Side-chain swaps in a minibinder against a bacterial NERD domain-containing protein

Target, the NERD domain-containing protein or one domain of it: MNHLEQLVAEWYEFRGYFVRRNVAVGKRSNGGYDCELDVVAFCPTRHHLVHLEPSMDAHTWAVREKRYAKKFEAGRKHIPGLFGAIKLPDVIEQIAVLGFASNTNVKTLAGGRIQTSAELLADITSEIASRRIESAAVPEQYPLLRTIQFAYQHRKGAGW

Starting binder, 65 residues: NTTETYARRIEAAAKTPEEIREAIRILKLIILFLEASKKTQDPDRVNIEIGFVRESIARLEARLQ

The two are predicted to dock like this:
């Protein structure tokens, strides 16, 4: 299990997105698929479609560019067809969620936006900070978010 | 099941008649997505997911009566 991918999936579901993971696209006539998209998330109320590729790999930026270009090109090509007759937003937001990033001045990767693990956790924390476990617990189906809520609420008592 | 969880959360969040109608609209869109996904997914598993979403829709429709 990829914990960064699971956290991203939980976070988007928590925010009201319909989330699919490990989406096989580009079906071949002999079986198999051209590419597998890590996370596709759609929010009907926000009219927002997101393609996320989380990775814990510590590659050079040149290697990352090639890897993400393949994923993001496949996403732009194939994601619209996944929704059949549903009217979609004109733009798919594509996000590279990086577990390790040595240069924070780089803001885009293969046409997608970079989000670092620290930025992801800051977003989660800003939403969770006002939610006390006893009155506004994160739903039990999101165990990684629940753990973050617990850790945040008890951070001072735990010496953080 | 992720689809069942999503449907139940949309269902539970709807309180007013307007919110219930919007929740039904959203869940019908999810059924359209699930039907289209049969091209690449096991249809029997997808039909189980569609069943969960239909159950949520039915409960929401009953609340409008």

The site on the target includes strand residues F18, V19 and R20, helical residues E13, F14 and L82, and loops bearing G16, Y17, P44, F83 to I86, P139, Q141 and Y142. The binder approaches mainly with its first and second helices. All structures and binding effects here are computed estimates, still to be confirmed by experiment.

Each variant is compared with the baseline, the best design up to that point. Swaps are always in the binder, and residues belong to the binder unless assigned to the target.

1. Problem: What does E49A do in the third helix? Solution: It is predicted to weaken binding greatly. E49 only grazes target R20, yet with alanine there the binder finds no dependable placement. Losing a negative charge near that arginine may matter, though so slight a contact hardly explains the size of the effect.

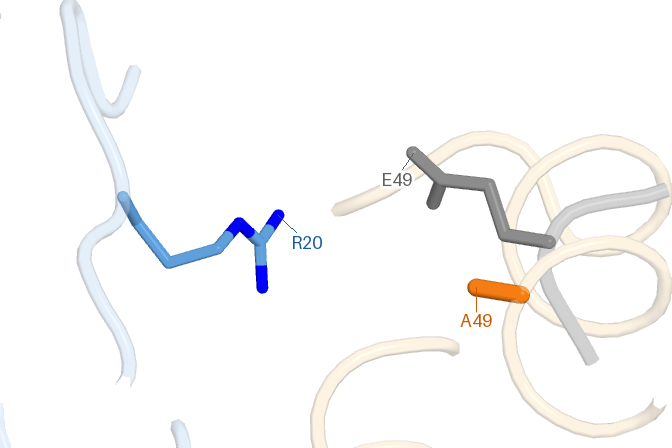
E49A beside target R20, with the old side chain gray, the new one orange and target residues blue. In every panel, a dashed line is a polar contact in that particular model; the text follows the consensus of the predictions, so the two can differ.

2. Problem: How does I26E/F33L, in the second helix, fare? Solution: Predicted binding is sharply reduced, and the binding pose becomes uncertain. I26 rests on target P44, while F33 lies against target F18, R20, L82 and F83. Putting a charge on a nonpolar contact and removing a central ring could each be costly.

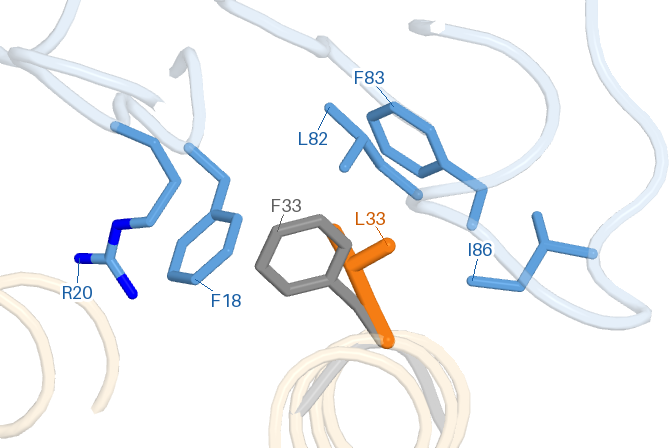
F33L overlaid on the baseline pose, with target F18, R20, L82 and F83.

3. Problem: What follows from adding rings to the second helix with I30F/L34F? Solution: The pair is predicted to be very harmful. In the baseline, I30 packs against target F18 and L34 skims target F18 and R20. The variant has no reliable pose. Crowding is possible, but neither swap can be blamed individually.

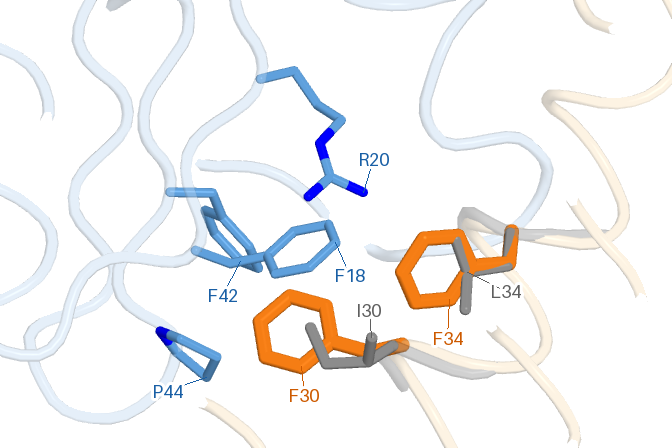
I30F/L34F overlaid on the baseline pose, near target F18, R20 and P44.

4. Problem: What is the effect of Y6V/I26S? Solution: A large loss of binding is predicted. Y6, in the first helix, covers target Y17 and F18, and I26 meets target P44. Both replacements are smaller and probably leave this surface poorly covered, and no convincing complex emerges.

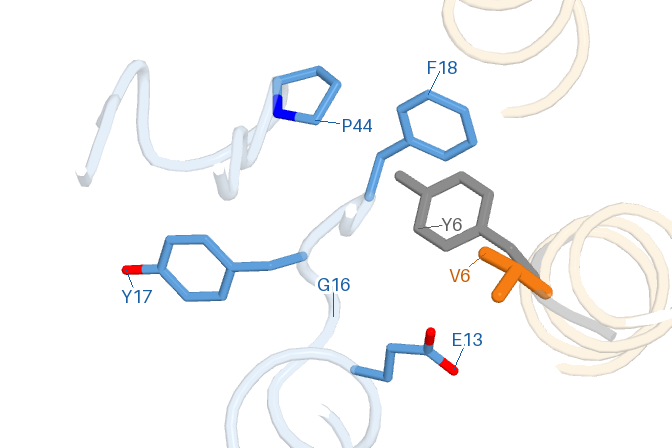
Y6V overlaid on the baseline pose, with target G16, Y17 and F18.

5. Problem: Does R25Q, in the second helix, change anything? Solution: It is predicted to weaken binding. R25 brushes target P44, whereas glutamine keeps no consistent contact, although T40 gains one with target A24. These small changes do not clearly account for the decline.

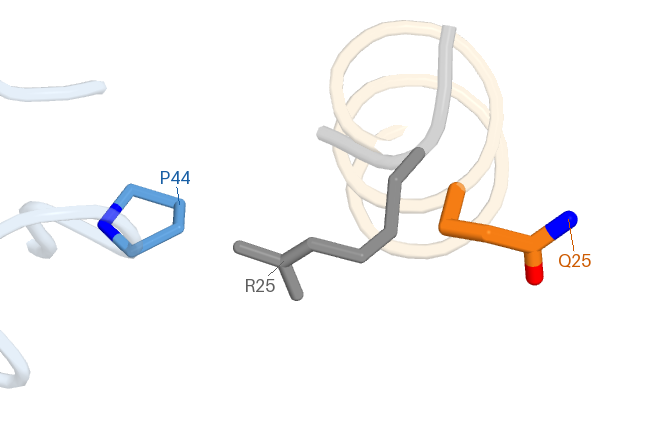
R25Q near target P44.

6. Problem: How does the more hydrophobic R25I/A36L compare? Solution: Predicted binding falls steeply, leaving no trustworthy pose. R25 sits at the edge of target P44, and A36 lightly touches target L82, F83 and G84. Leucine may be too bulky beside that loop, but the loss of R25 could also contribute.

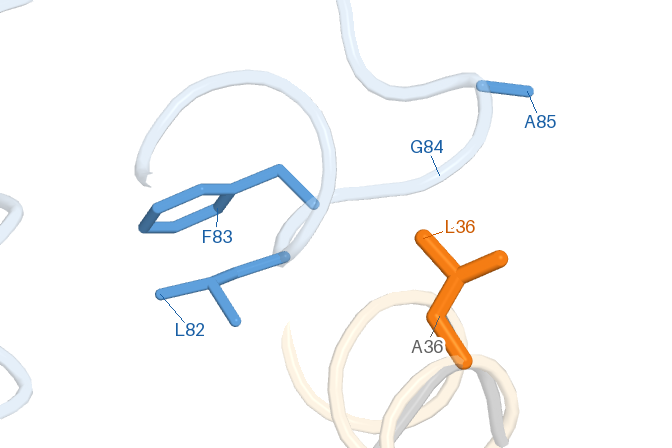
A36L overlaid on the baseline pose, facing target L82, F83, G84 and A85.

7. Problem: What happens with I10A/T40W? Solution: The pair is predicted to be helpful and becomes the baseline. Position 10 has no lasting target contact either way. In the second helix, T40 touches target Y33, whereas W40 spreads across target R20, V23 and L82. Y6, L34 and A36 gain packing, while R9 loses its hydrogen bond to target Y142 and F33 leaves target L82. The broad indole ring is a plausible source of the gain, but the swaps are not tested apart.

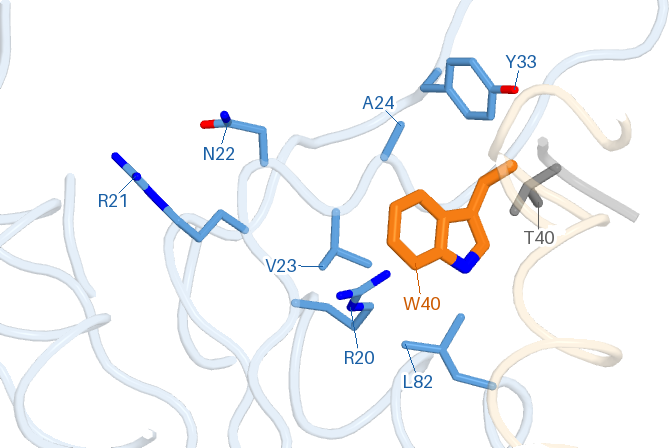
T40W among target R20, V23, Y33 and L82.

8. Problem: What comes of Y6K? Solution: This swap is predicted to be severely harmful. Y6 hydrogen-bonds to the backbone of target G16 and packs against target G16, Y17 and F18. With lysine the binder has no settled position, which suggests that a flexible, charged side chain suits this largely nonpolar patch poorly.

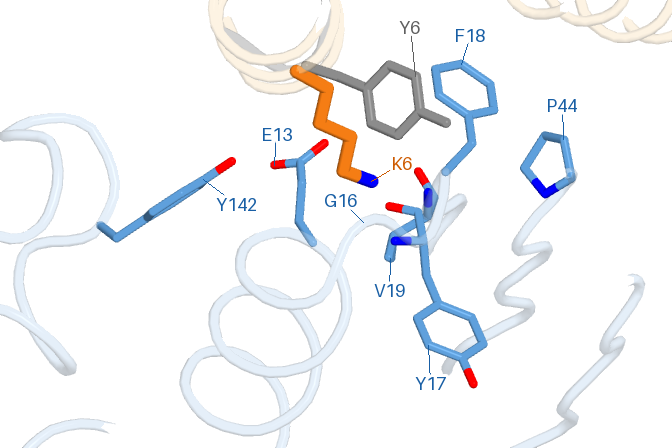
Y6K overlaid on the baseline pose, with target G16, Y17 and F18.

9. Problem: How does R9G/E49Q affect the design? Solution: Predicted binding is greatly reduced, and the complex is no longer well defined. R9, in the first helix, hydrogen-bonds to the backbone of target E13 and F14 and lies against target F14 and Y142. E49 now forms a salt bridge with target R20. Glycine removes a side chain and can loosen a helix, while glutamine removes the charge, so either could be responsible.

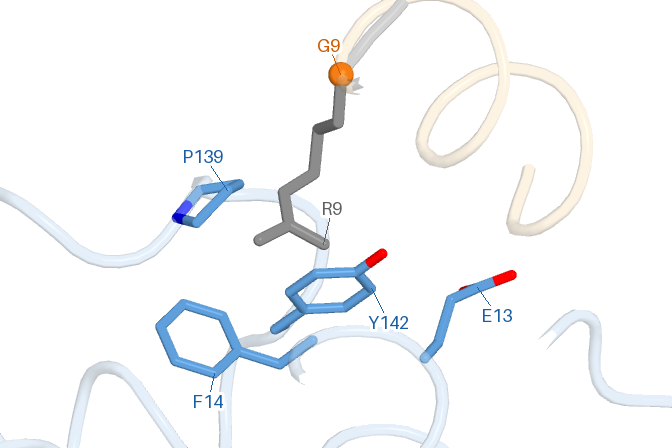
R9G overlaid on the baseline pose, with target E13, F14 and Y142.

10. Problem: What does I30Y do in the second helix? Solution: It is predicted to strengthen binding greatly and is carried forward. Tyrosine packs on target F18 as isoleucine does, but the pose shifts. I26 and L29 now reach target F18 and R9 reaches target P139, while T3 loses target F18 and R20, and Y6 loses target Y17. The benefit may come from reseating the helix around target F18. A ring here is no guarantee, given the result for I30F/L34F.

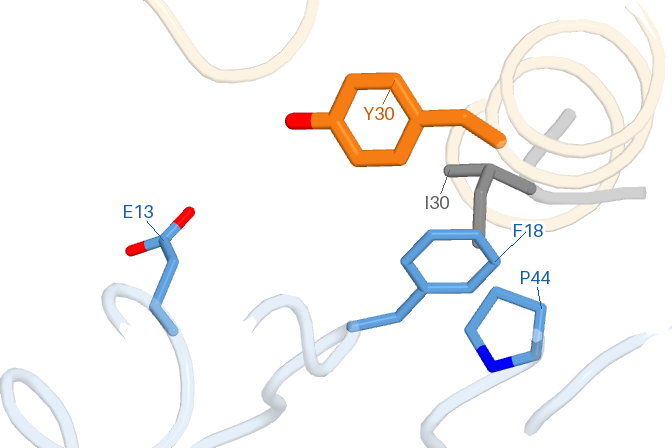
I30Y with target E13, F18 and P44.

11. Problem: What is the result of L32F, in the same helix? Solution: A major drop in binding is predicted. L32 fits against target A85 and I86, whereas the phenylalanine variant cannot be placed with confidence. The larger, stiffer ring may not fit beside this loop.

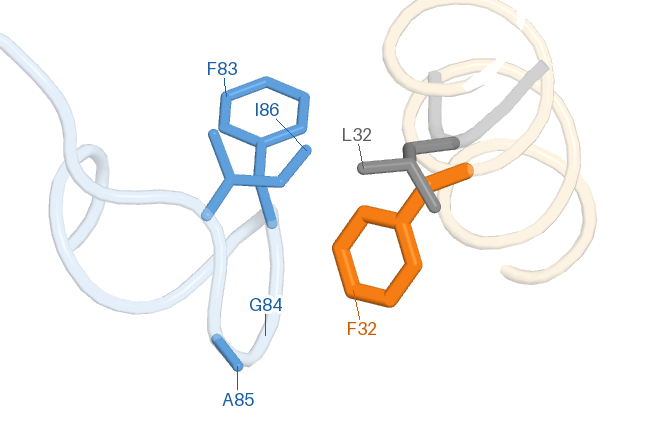
L32F beside target F83, G84, A85 and I86.

12. Problem: How does L29Y fare, one turn back? Solution: It is predicted to be harmful. L29 touches target F18, and tyrosine adds target F42, P44 and I86, while E22 gains a hydrogen bond to target T45. However, Y6 loses its bond to the target G16 backbone, I26 leaves target F18, and F33 leaves target V19. The ring seems to win its contacts at the expense of others.

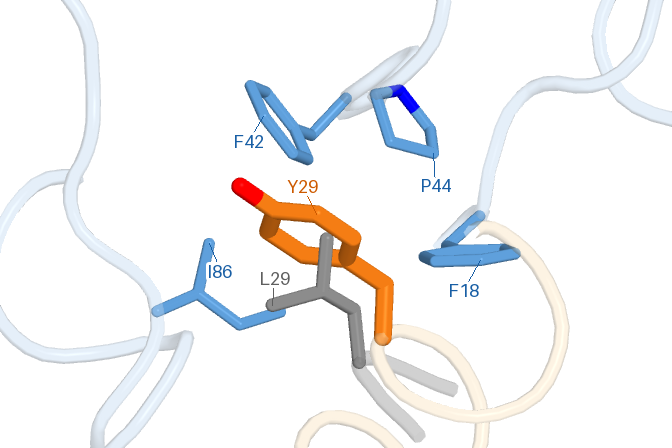
L29Y among target F18, F42, P44 and I86.

13. Problem: What changes with Y6L/F33Y? Solution: Predicted binding is essentially unchanged, so the baseline stays. Leucine keeps target F18 but gives up the packing and hydrogen bond at target G16. Tyrosine at 33 keeps target F18 and F83, and trades packing on target V19 and R20 and a backbone bond to R20 for a hydrogen bond to the target V19 backbone. R9, S37 and W40 also shed contacts. Retaining nonpolar cover on target F18 may be what makes the pair tolerable.

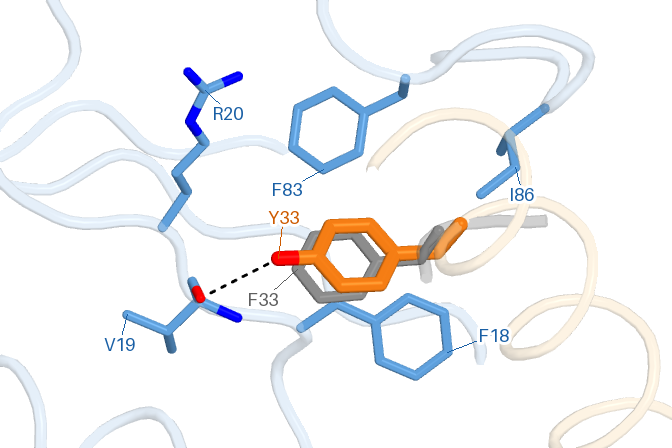
F33Y with target F18, V19, R20 and F83.

14. Problem: What does F33Q do on its own? Solution: It is predicted to weaken binding drastically. F33 nestles among target F18, V19, R20 and F83, and its backbone hydrogen-bonds to target R20. Glutamine yields no credible pose, probably because a slim polar side chain cannot replace the ring's packing.

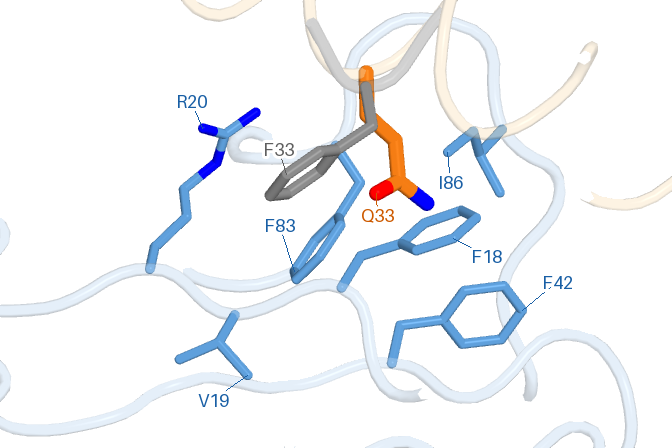
F33Q overlaid on the baseline pose, with target F18, V19, R20 and F83.

15. Problem: What about the combination R9E/F33Q? Solution: Predicted binding is again far lower, with the pose unresolved. Besides the ring at 33, the variant replaces R9, which bonds to the target F14 backbone and touches target P139. Since F33Q alone is so damaging, this says little about glutamate at 9.

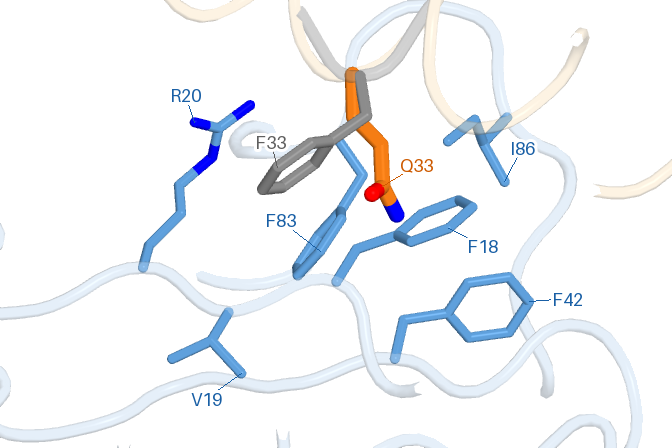
F33Q, from R9E/F33Q, overlaid on the baseline pose near target F18, R20 and F83.

16. Problem: How does W40F compare? Solution: It is predicted to be harmless but no advance, and W40 is kept. Tryptophan lies on target R20 and L82, and phenylalanine meets both as well as target V23. Either aromatic face appears sufficient.

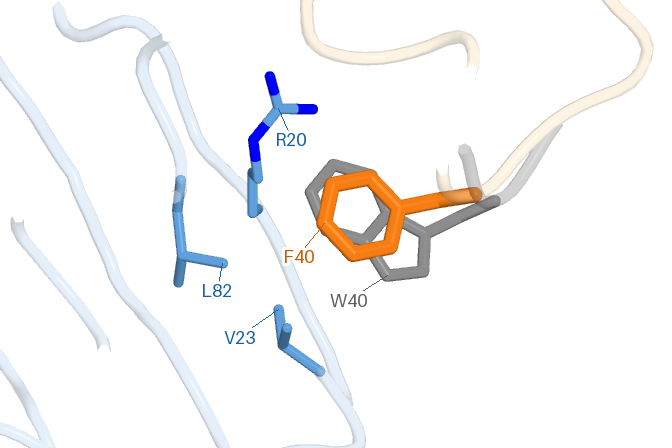
W40F with target R20, V23 and L82.

17. Problem: What is the effect of Y6H/S37R? Solution: Predicted binding is reduced. Histidine loses tyrosine's hold on target G16 and only skims target F18. In the second helix, S37 hydrogen-bonds to target R20, whereas R37 presses a like charge against it. F33 loses its backbone bond to target R20, and W40 its packing there. Thinner packing and repulsion could both contribute.

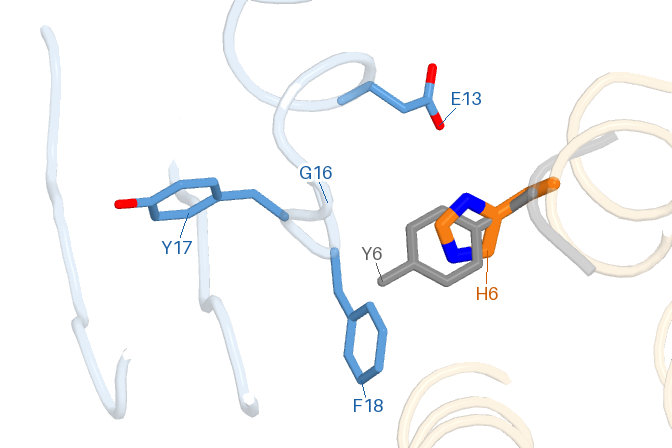
Y6H near target E13, G16, Y17 and F18.

18. Problem: What follows from L29A/F33L? Solution: The pair is predicted to be highly harmful, and no firm pose remains. L29 and F33 both contact target F18, with F33 also reaching target V19, R20 and F83. Shrinking both probably hollows out the center of the interface, though their shares are unknown.

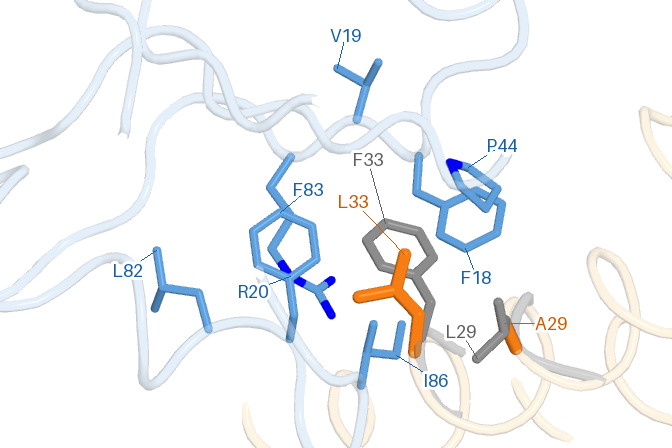
L29A/F33L overlaid on the baseline pose, with target F18, V19, R20 and F83.

19. Problem: What does R9M do in the first helix? Solution: Predicted binding is improved, and the variant becomes the baseline. Arginine bonds to the target F14 backbone and touches target P139, whereas methionine packs against target F14, P139 and Y142. T2 and T5 gain target Y142 and Y6 gains target E13, though L32 leaves target A85. A flexible nonpolar chain seems to suit these rings better than a charged one.

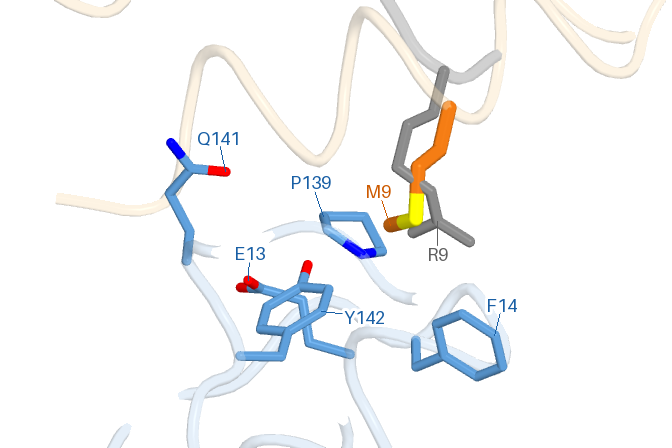
R9M among target E13, F14, P139 and Y142.

The best design carries R9M/I10A/I30Y/T40W. It is predicted to bind far better than the start, with a confidently modelled interface.

Final binder: NTTETYARMAEAAAKTPEEIREAIRILKLYILFLEASKKWQDPDRVNIEIGFVRESIARLEARLQ

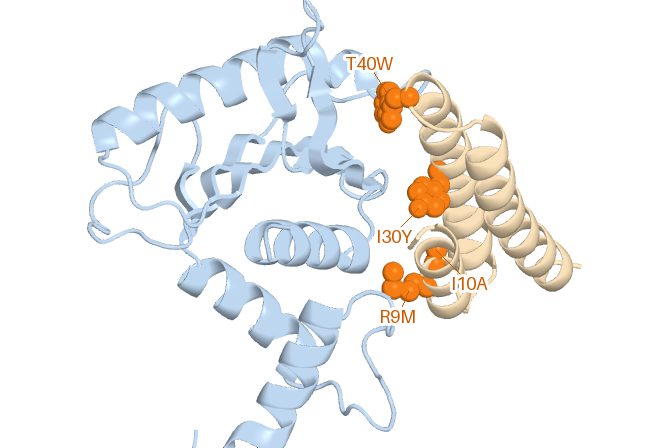
The final complex, with the target pale blue, the binder pale orange and side chains that differ from the start as orange spheres.

For this target, the predictions favor a nonpolar cluster around target F18, built from Y6, I26, L29, Y30 and F33. Tyrosine at 30 gives the largest predicted gain. Position 33 appears to need an aromatic ring reaching target F18 and F83. Position 6 does well with tyrosine, although leucine is tolerated alongside F33Y.

Around that core, the predictions favor methionine at 9 against target F14, P139 and Y142, and tryptophan or phenylalanine at 40 against target R20 and L82. Leucine is preferred at 29 and at 32, which meets target I86, while A36 sits against target F83. T2 and T5 add hydrogen bonds to target E13 and Q141, respectively. R25 and E49 seem worth keeping despite lying outside the main final contacts.

The predictions argue against lysine at 6, glutamine at 33 and the larger rings tried at 29 and 32. Paired swaps also suggest, less firmly, avoiding a polar residue at 26, extra bulk at 36 and a positive charge at 37 beside target R20.